# Mutating a minibinder against a Mycobacteriaceae DUF5642 domain-containing protein

Target, a DUF5642 domain-containing protein (possibly one domain of it): MSRIRCIATKFGAGATAVALLVGGCGHDAPLGPPTPSGATPLGGPPMTSTPPPPPGWKPQPAVPASQQQAQDTVIGYLRRTLQELPPGTTLDATRYSGGTNTVPCKDDTSGNPPQEFTTIGDLKPPPGTDTESLVVSAGDIWKRWGWYVYERDGFYKPNRFGYAPDGYSLQIEARARPGEPPSLKATSPCFPADIPRDRTPFPAILAAE

Starting binder: MIIYISYFFDGRRIYVIIYVIFIADDEIYLRMKFTYIDENGKLRRVSRDGRFVREDGKIYFEDED

The predicted pose of the binder on its target:
């Protein structure tokens, strides 16, 4: 029931889905604001859904010194992933117009919010590849790197979230329809909004190199 | 793209900033940042990521860890 939120549009249409969120509900939306962290919805499952991190894993964020450094590190992790997947697998972001953005971090409370670099693409294997096996394989790859890896509820399954100790993360998620390419997302650690923004364009199609 | 809205809920004014992170024909990924005064008079800032997938006609919210 509570999966739709009413949002008033202030600048252009944005996407049609955003306008539907606003136009499909009255001012008193069926959902209130999210509860601050630590609250559990009534009737939710017991809180054992997140496994412990692997031995020796500790967060030691490597804050990027520039936008370019964040992009280069993301490219490196994405290429390493592709190198261990079936040969010919690519990450294709063309339907997302390149699939990159730099946005304020989630836990931002400042007036000059820190930013994170994030990407998305379709993970396209060679013909005949089981697309769900790509998701499992990516998770296994990241576990071998020593990353903290687990599947999350609230996403299409199978999925895998991989968290590096340096604060970078990768996320792979199956699509609703069988056989569709999974999404593969990458996110940098938060960095100050005023770091250098010089950058080479991020490639829209990425392959193992 | 950034969308600013506000609405009234349960005696409180709620302000929302919506960042459109990624967009394609059938998918939109959003970051929503809510600002409001809670029942104890404390300023709260809460973020929630979400997405819309047209083929399902559903909106999915990413739960926090």
């Amino acid at each position: 029931m509570s999966r739709i939120r009413c949002i008033a549009t202030k600048f252009g249409a944005g996407a049609t889905a955003v306008a539907l969120l606003v136009g499909g509900c009255g001012h008193d939306a069926p959902l209130g604001p999210p509860t601050p962290s630590g609250a559990t919805p009534l009737g939710g499952p017991p809180m054992t859904s997140t496994p412990p991190p692997p031995p020796g894993w500790k967060p030691q964020p490597a804050v990027p010194a520039s936008q370019q450094q964040a992009q280069d590190t993301v490219i490196g992790y994405l290429r390493r992933t592709l190198q261990e997947l079936p040969p010919g697998t690519t990450l294709d972001a063309t339907r997302y117009s390149g699939g990159t953005n730099t946005v304020p971090c989630k836990d931002d409370t400042s007036g000059n919010p820190p930013q994170e670099f994030t990407t998305i693409g379709d993970l396209k294997p060679p013909p005949g590849t089981d697309t769900e096996s790509l998701v499992v394989s990516a998770g296994d790859i990241w576990k071998r790197w020593g990353w903290y890896v687990y599947e999350r509820d609230g996403f299409y399954k199978p999925n895998r979230f991989g968290y590096a100790p340096d604060g970078y993360s990768l996320q792979i998620e199956a699509r609703a329809r069988p056989g569709e390419p999974p999404s593969l997302k990458a996110t940098s650690p938060c960095f100050p909004a005023d770091i250098p923004r010089d950058r080479t364009p991020f490639p829209a199609i990425l392959a193992a190199e | 793209m950034i969308i600013y809205i506000s609405y009234f809920f349960d005696g409180r004014r709620i302000y929302v900033i919506i960042y459109v992170i990624f967009i394609a024909d059938d998918e939109i990924y959003l970051r929503m940042k809510f600002t409001y005064i809670d029942e104890n008079g404390k300023l709260r800032r809460v973020s929630r990521d979400g997405r819309f997938v047209r083929e399902d006609g559903k909106i999915y919210f990413e739960d926090e860890d």

All structures and binding outcomes here were predicted by computation, and none was measured.

## 1. Y7→W and L30→M

Binder Y7 grazed target L31, G32 and P33, and binder L30 grazed target L21. The mutant was expected to be a far weaker binder, so the starting design remained the current lead. It could not be placed reliably on the target, leaving the cause unknown.

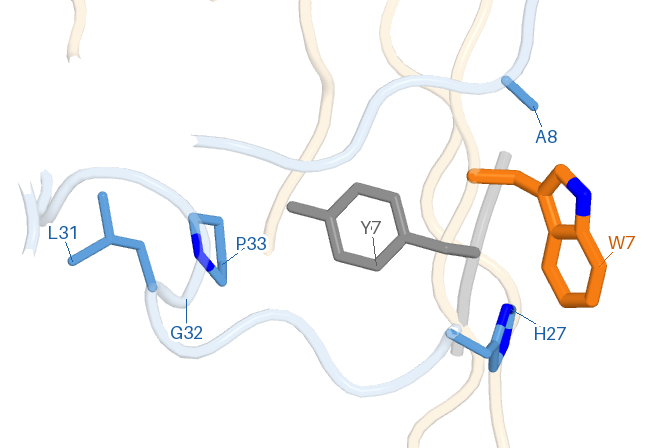
Y7→W overlaid on the earlier pose, with the old side chain gray, the new one orange and target L31, G32 and P33 blue. Here and below, any dashes link polar atoms that lie close in one sampled model; the text follows the consensus of the predictions, so the two can differ.

## 2. A24→L and D49→K

Binder A24 rested against target R95 and Y96, and binder D49 against target K106. A far weaker binder was predicted, and the pair was dropped. No reliable complex emerged, but leucine may have crowded its site, or lysine may have repelled K106.

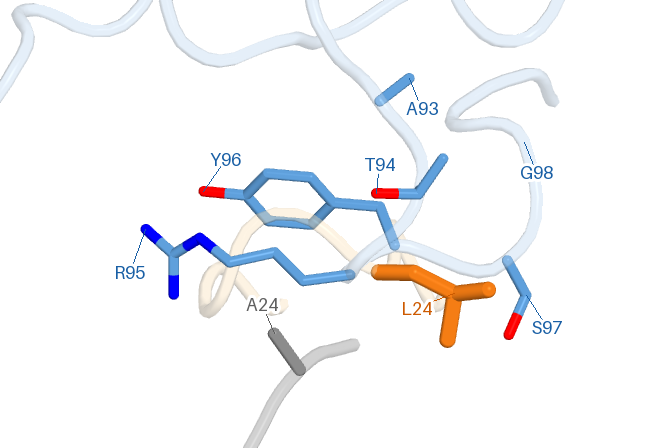
A24→L overlaid on the earlier pose, near target R95 and Y96.

## 3. K33→T and F61→D

Binder K33 hydrogen-bonded to the backbone of target C105, while binder F61 brushed target R3 and I4. Predicted binding was much weaker, so the current lead stood. Neither replacement held a contact, and the binder shifted. Threonine was probably too short for the bond, though aspartate may also have hurt.

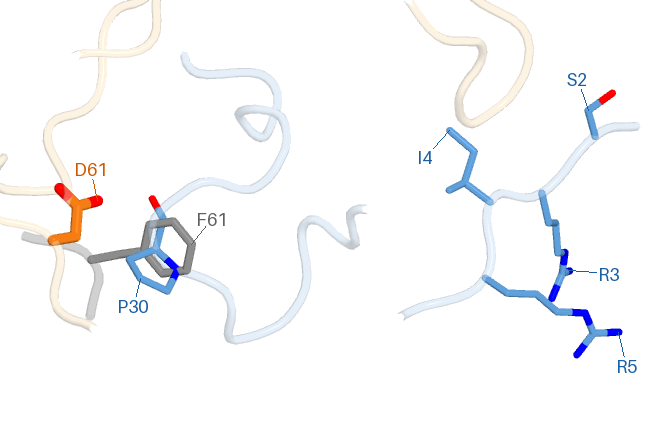
F61→D near target R3 and I4.

## 4. Y7→V and Y29→W

Binder Y7 lightly touched target L31 to P33, and binder Y29 leaned on target I120. This mutant was expected to bind far more weakly and was discarded. Its placement was too uncertain to explain the loss.

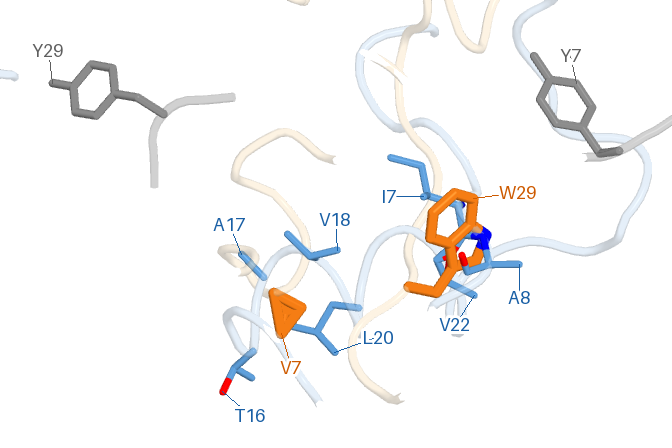
Y29→W and Y7→V overlaid on the earlier pose, with target A17, V18 and V22.

## 5. I23→Q and D49→N

Binder I23 skimmed target R95 and Y96, and binder D49 lay against target K106. The mutant was expected to be a stronger binder and became the current lead. N49 kept its contact, while Q23 also grazed target G12. The binder shifted, its Y7 hydrogen-bonding to the backbone of target L31 and its I28 meeting target F11. This repositioning may explain the gain.

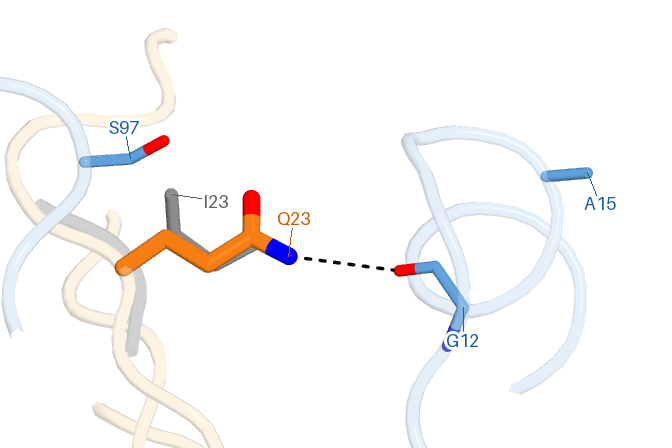
I23→Q near target G12, A15 and S97.

## 6. Y29→M and N49→L

Binder Y29 contacted target I120 and K185, and binder N49 contacted target K106. Predicted binding was about the same, and neither mutation was kept. M29 retained only K185, and L49 had no steady partner. New contacts, such as binder L30 with target V18, perhaps compensated.

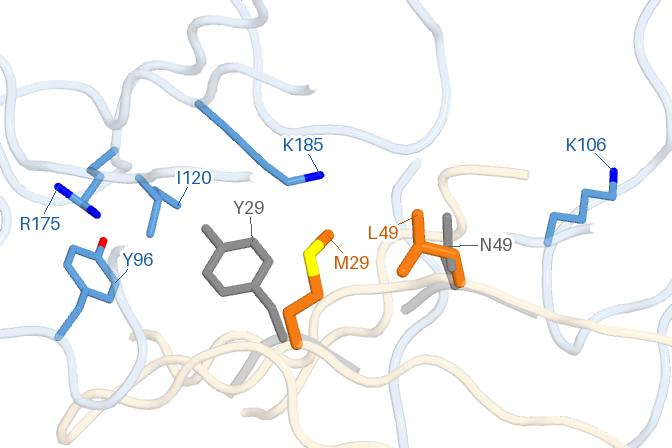
Y29→M and N49→L with target K106, I120 and K185.

## 7. V46→T and I59→W

Binder V46 touched target P34. In the binder's fifth strand, I59 paired backbones with target C6 and lay along target A8 to F11. A stronger binder was predicted, making this the current lead.

T46 kept its contact, and W59 kept the backbone bond but settled against target L21. Binder Q23 gained a hydrogen bond to the backbone of target A13, and binder I28 met target V18. A closer fit to the target's nonpolar helix may have helped, although neither mutation was tested alone.

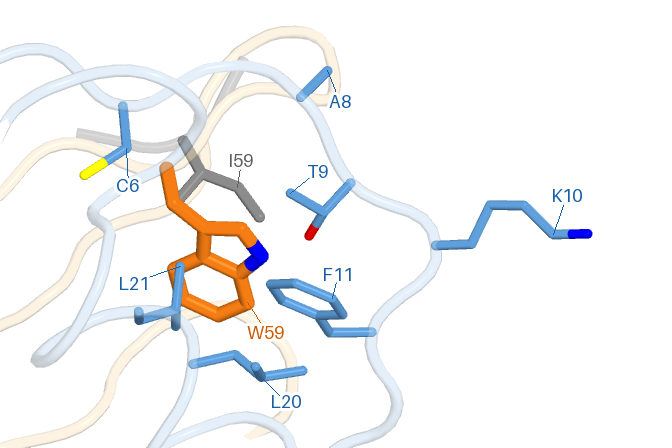
I59→W with target C6, F11 and L21.

## 8. N49→D and W59→I

Binder N49 sat against target K106 and binder W59 against target L21. Restoring the starting residues was expected to give a comparable binder, so the current lead stayed. D49 still met K106, while I59 touched L21 and regained target A8 to F11. Both arrangements seemed workable.

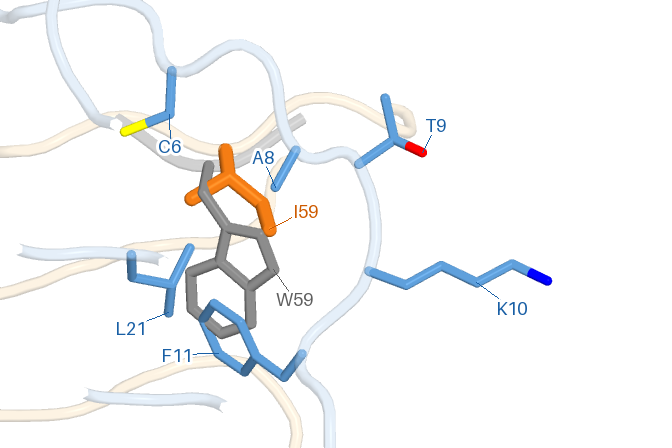
W59→I with target C6, F11 and L21.

## 9. V16→A and K58→E

Binder V16 had no steady partner, and binder K58 only grazed target C6. Expected binding hardly changed, and the pair was set aside. Although the binder shifted, its A16 stayed out of contact and its E58 merely brushed target R5 and C6, suggesting that both were peripheral.

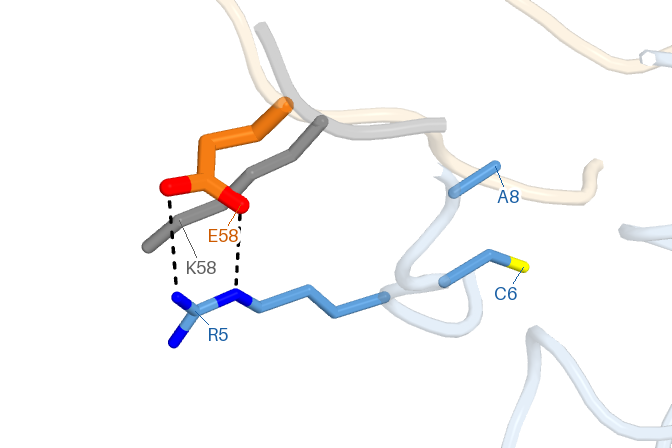
K58→E near target R5, C6 and A8.

## 10. R45→K and E55→V

Binder R45 rested on target T109, and binder E55 formed a salt bridge with target R3. The mutant was expected to bind about equally well and was not adopted. K45 preserved its contact, while V55 only grazed target A176, so the bridge appeared dispensable.

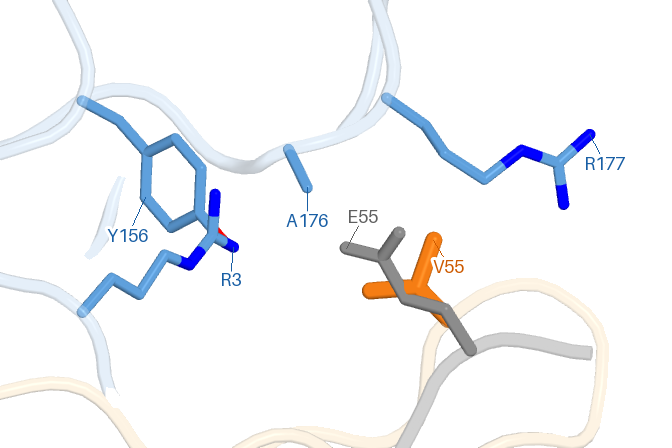
E55→V with target R3, A176 and R177.

## 11. N49→E and E55→D

Binder N49 adjoined target K106, and binder E55 paired with target R3. The prediction was a weaker binder, leaving the current lead in place. E49 left K106, and D55 bridged to target R177 instead. The accompanying shift separated binder Y29 from target I120 and binder R31 from target K106, which may account for the loss.

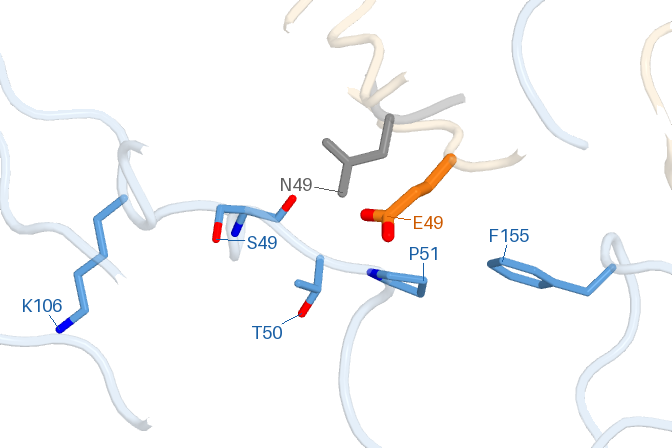
N49→E with target T50, P51, K106 and F155.

## 12. N49→W and K58→W

Binder N49 touched target K106, while binder K58 scarcely reached target C6. Expected to be a far weaker binder, this mutant was dropped. W58 lay along target A8 to K10, but W49 found no steady partner and binder Q23 lost its hydrogen bond. The added bulk may have disturbed the wider fit.

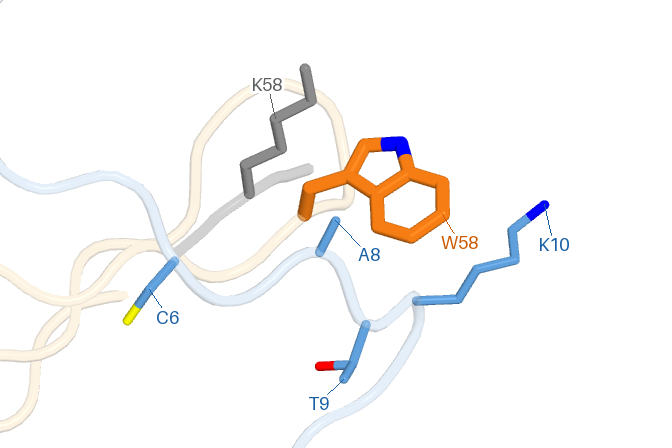
K58→W with target A8, T9 and K10.

## 13. Q23→I and R45→K

Binder Q23 hydrogen-bonded to the backbone of target A13, and binder R45 met target T109. Predicted binding was essentially unchanged, and the current lead was retained. K45 kept its contact. I23, whose side chain cannot hydrogen-bond, only brushed target R95 and Y96, suggesting that the bond mattered little alone.

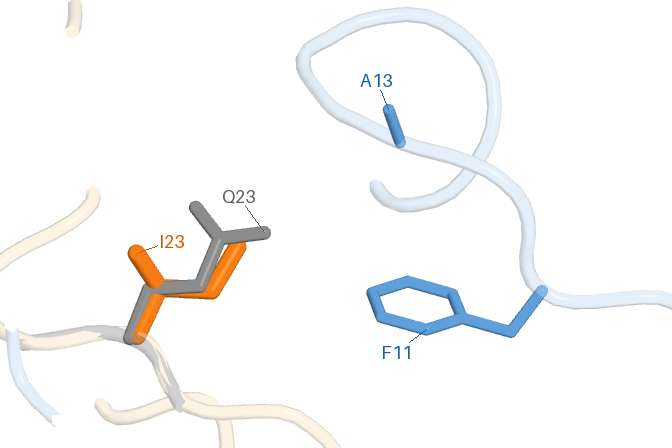
Q23→I near target F11 and A13.

## 14. Y36→V and R48→W

Binder Y36 lay against target P33, and binder R48 hydrogen-bonded to the backbone of target G32. A much weaker binder was expected, and both mutations were rejected. V36 lost contact, W48 just grazed target H27 and A29, and the binder shifted. Its hold on this proline-rich loop had probably loosened.

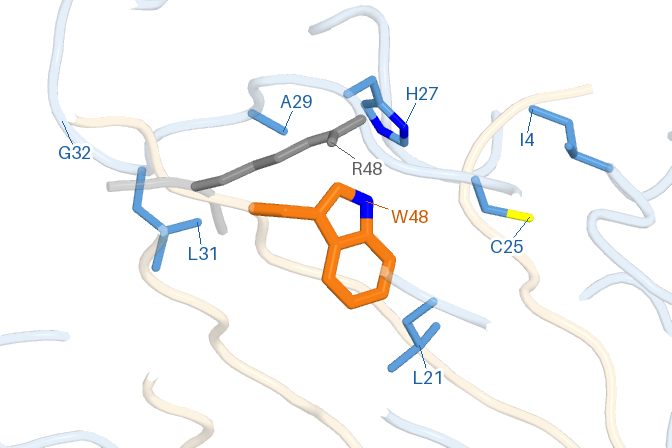
R48→W with target H27, A29 and G32.

## 15. F22→L and I28→L

Binder F22 nestled among target G99, T100, T118 to I120 and K185, while binder I28 touched target V18. The mutant was expected to be a far weaker binder and was not kept. L22 lost target T119, whereas L28 added target A13 and binder Q23 lost its bond there. Leucine may have filled the F22 site less well than a flat ring.

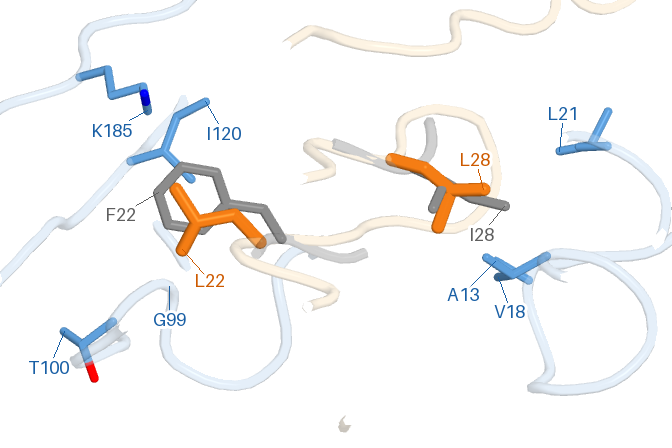
F22→L and I28→L with target A13, V18, T100 and I120.

## 16. F22→L and A24→S

Binder F22 covered the target patch around T100 and I120, and binder A24 touched target R95 and Y96. Weaker binding was predicted, so the current lead held. S24 preserved its contacts, but L22 lost target T119 and K185, again suggesting that the ring mattered.

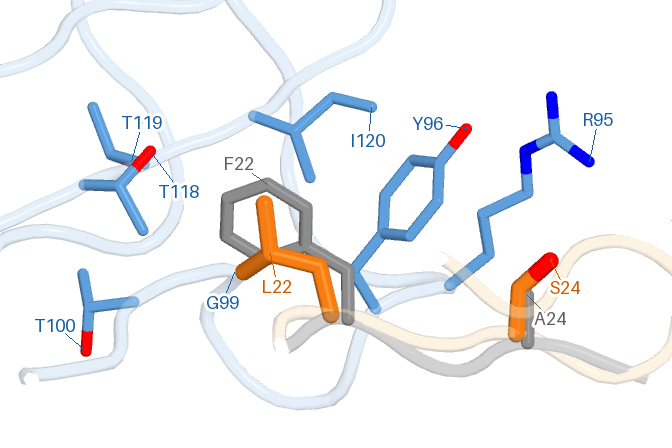
F22→L and A24→S with target R95, Y96, T119 and I120.

## 17. F9→W and F22→D

Binder F9 lay on target P30, G32 and P33, and binder F22 on the strands around target T100 and I120. This pair was expected to give a far weaker binder and was discarded. W9 lost P30. D22 hydrogen-bonded to the backbone of target S97 to G99 but surrendered most of the ring's contacts, probably a poor exchange given the cost of burying a charge.

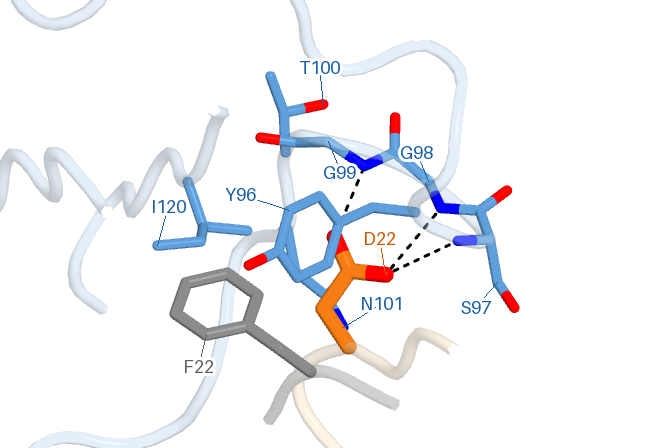
F22→D with target S97, G98, G99 and I120.

## 18. G57→D and K58→R

Binder G57, in a loop, grazed target T9, and binder K58 grazed target C6. A similar binder was predicted, and the current lead remained. D57 brushed target A8 and T9, while R58 met target R5, where repulsion perhaps offset the added contact.

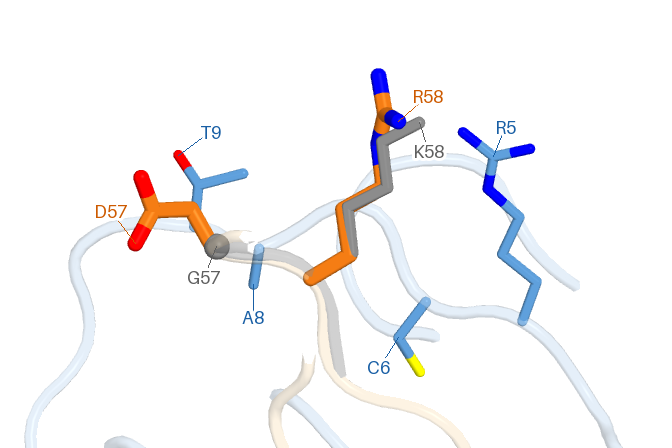
K58→R and G57→D with target R5, C6, A8 and T9.

## What the predictions favor

The best design was mutant 7, carrying I23→Q, V46→T, D49→N and I59→W. It was expected to be a far stronger binder than the start.

Final binder: MIIYISYFFDGRRIYVIIYVIFQADDEIYLRMKFTYIDENGKLRRTSRNGRFVREDGKWYFEDED

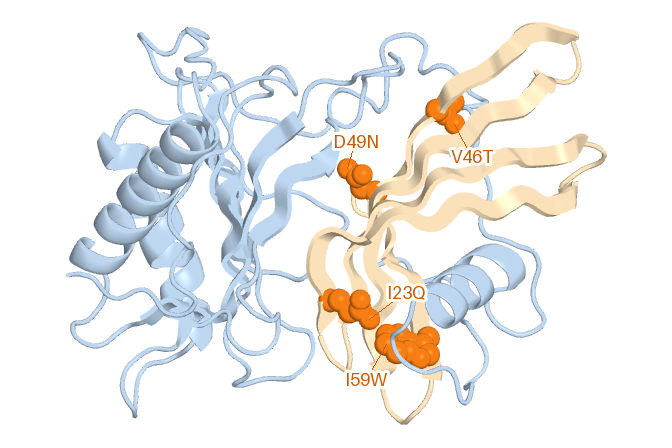
The final complex, with the target pale blue, the binder pale orange and the mutated side chains as orange spheres.

The predictions favor a binder whose backbone bonds to target N101 through positions 20 and 21, and to target C6 and I4 through positions 59 and 61. Phenylalanine at binder position 22 appears to anchor the patch around target I120, since every mutant replacing it fared worse, though each carried a second mutation.

Nonpolar binder residues I3, I5, I28, F52 and W59 suit the target helix around V18 to V22. Aromatic binder Y7, F9, F34 and Y36, with hydrogen-bonding R48, suit the target loop around P33. In the polar region, binder E27, R31 and R51 complement target R95, E116 and E173, respectively, while binder K33 reaches the target backbone.

No retained mutation was shown to be decisive: reversions at binder positions 23, 49 and 59 were tolerated, and T46 was never isolated. Position 49 accepted asparagine, aspartate or leucine, whereas mutants with the longer lysine, glutamate or tryptophan were predicted to bind more weakly. The predictions therefore favor keeping that position compact, preserving F22, and avoiding changes that strip away the binder's hold on the target loops around P33 and C105.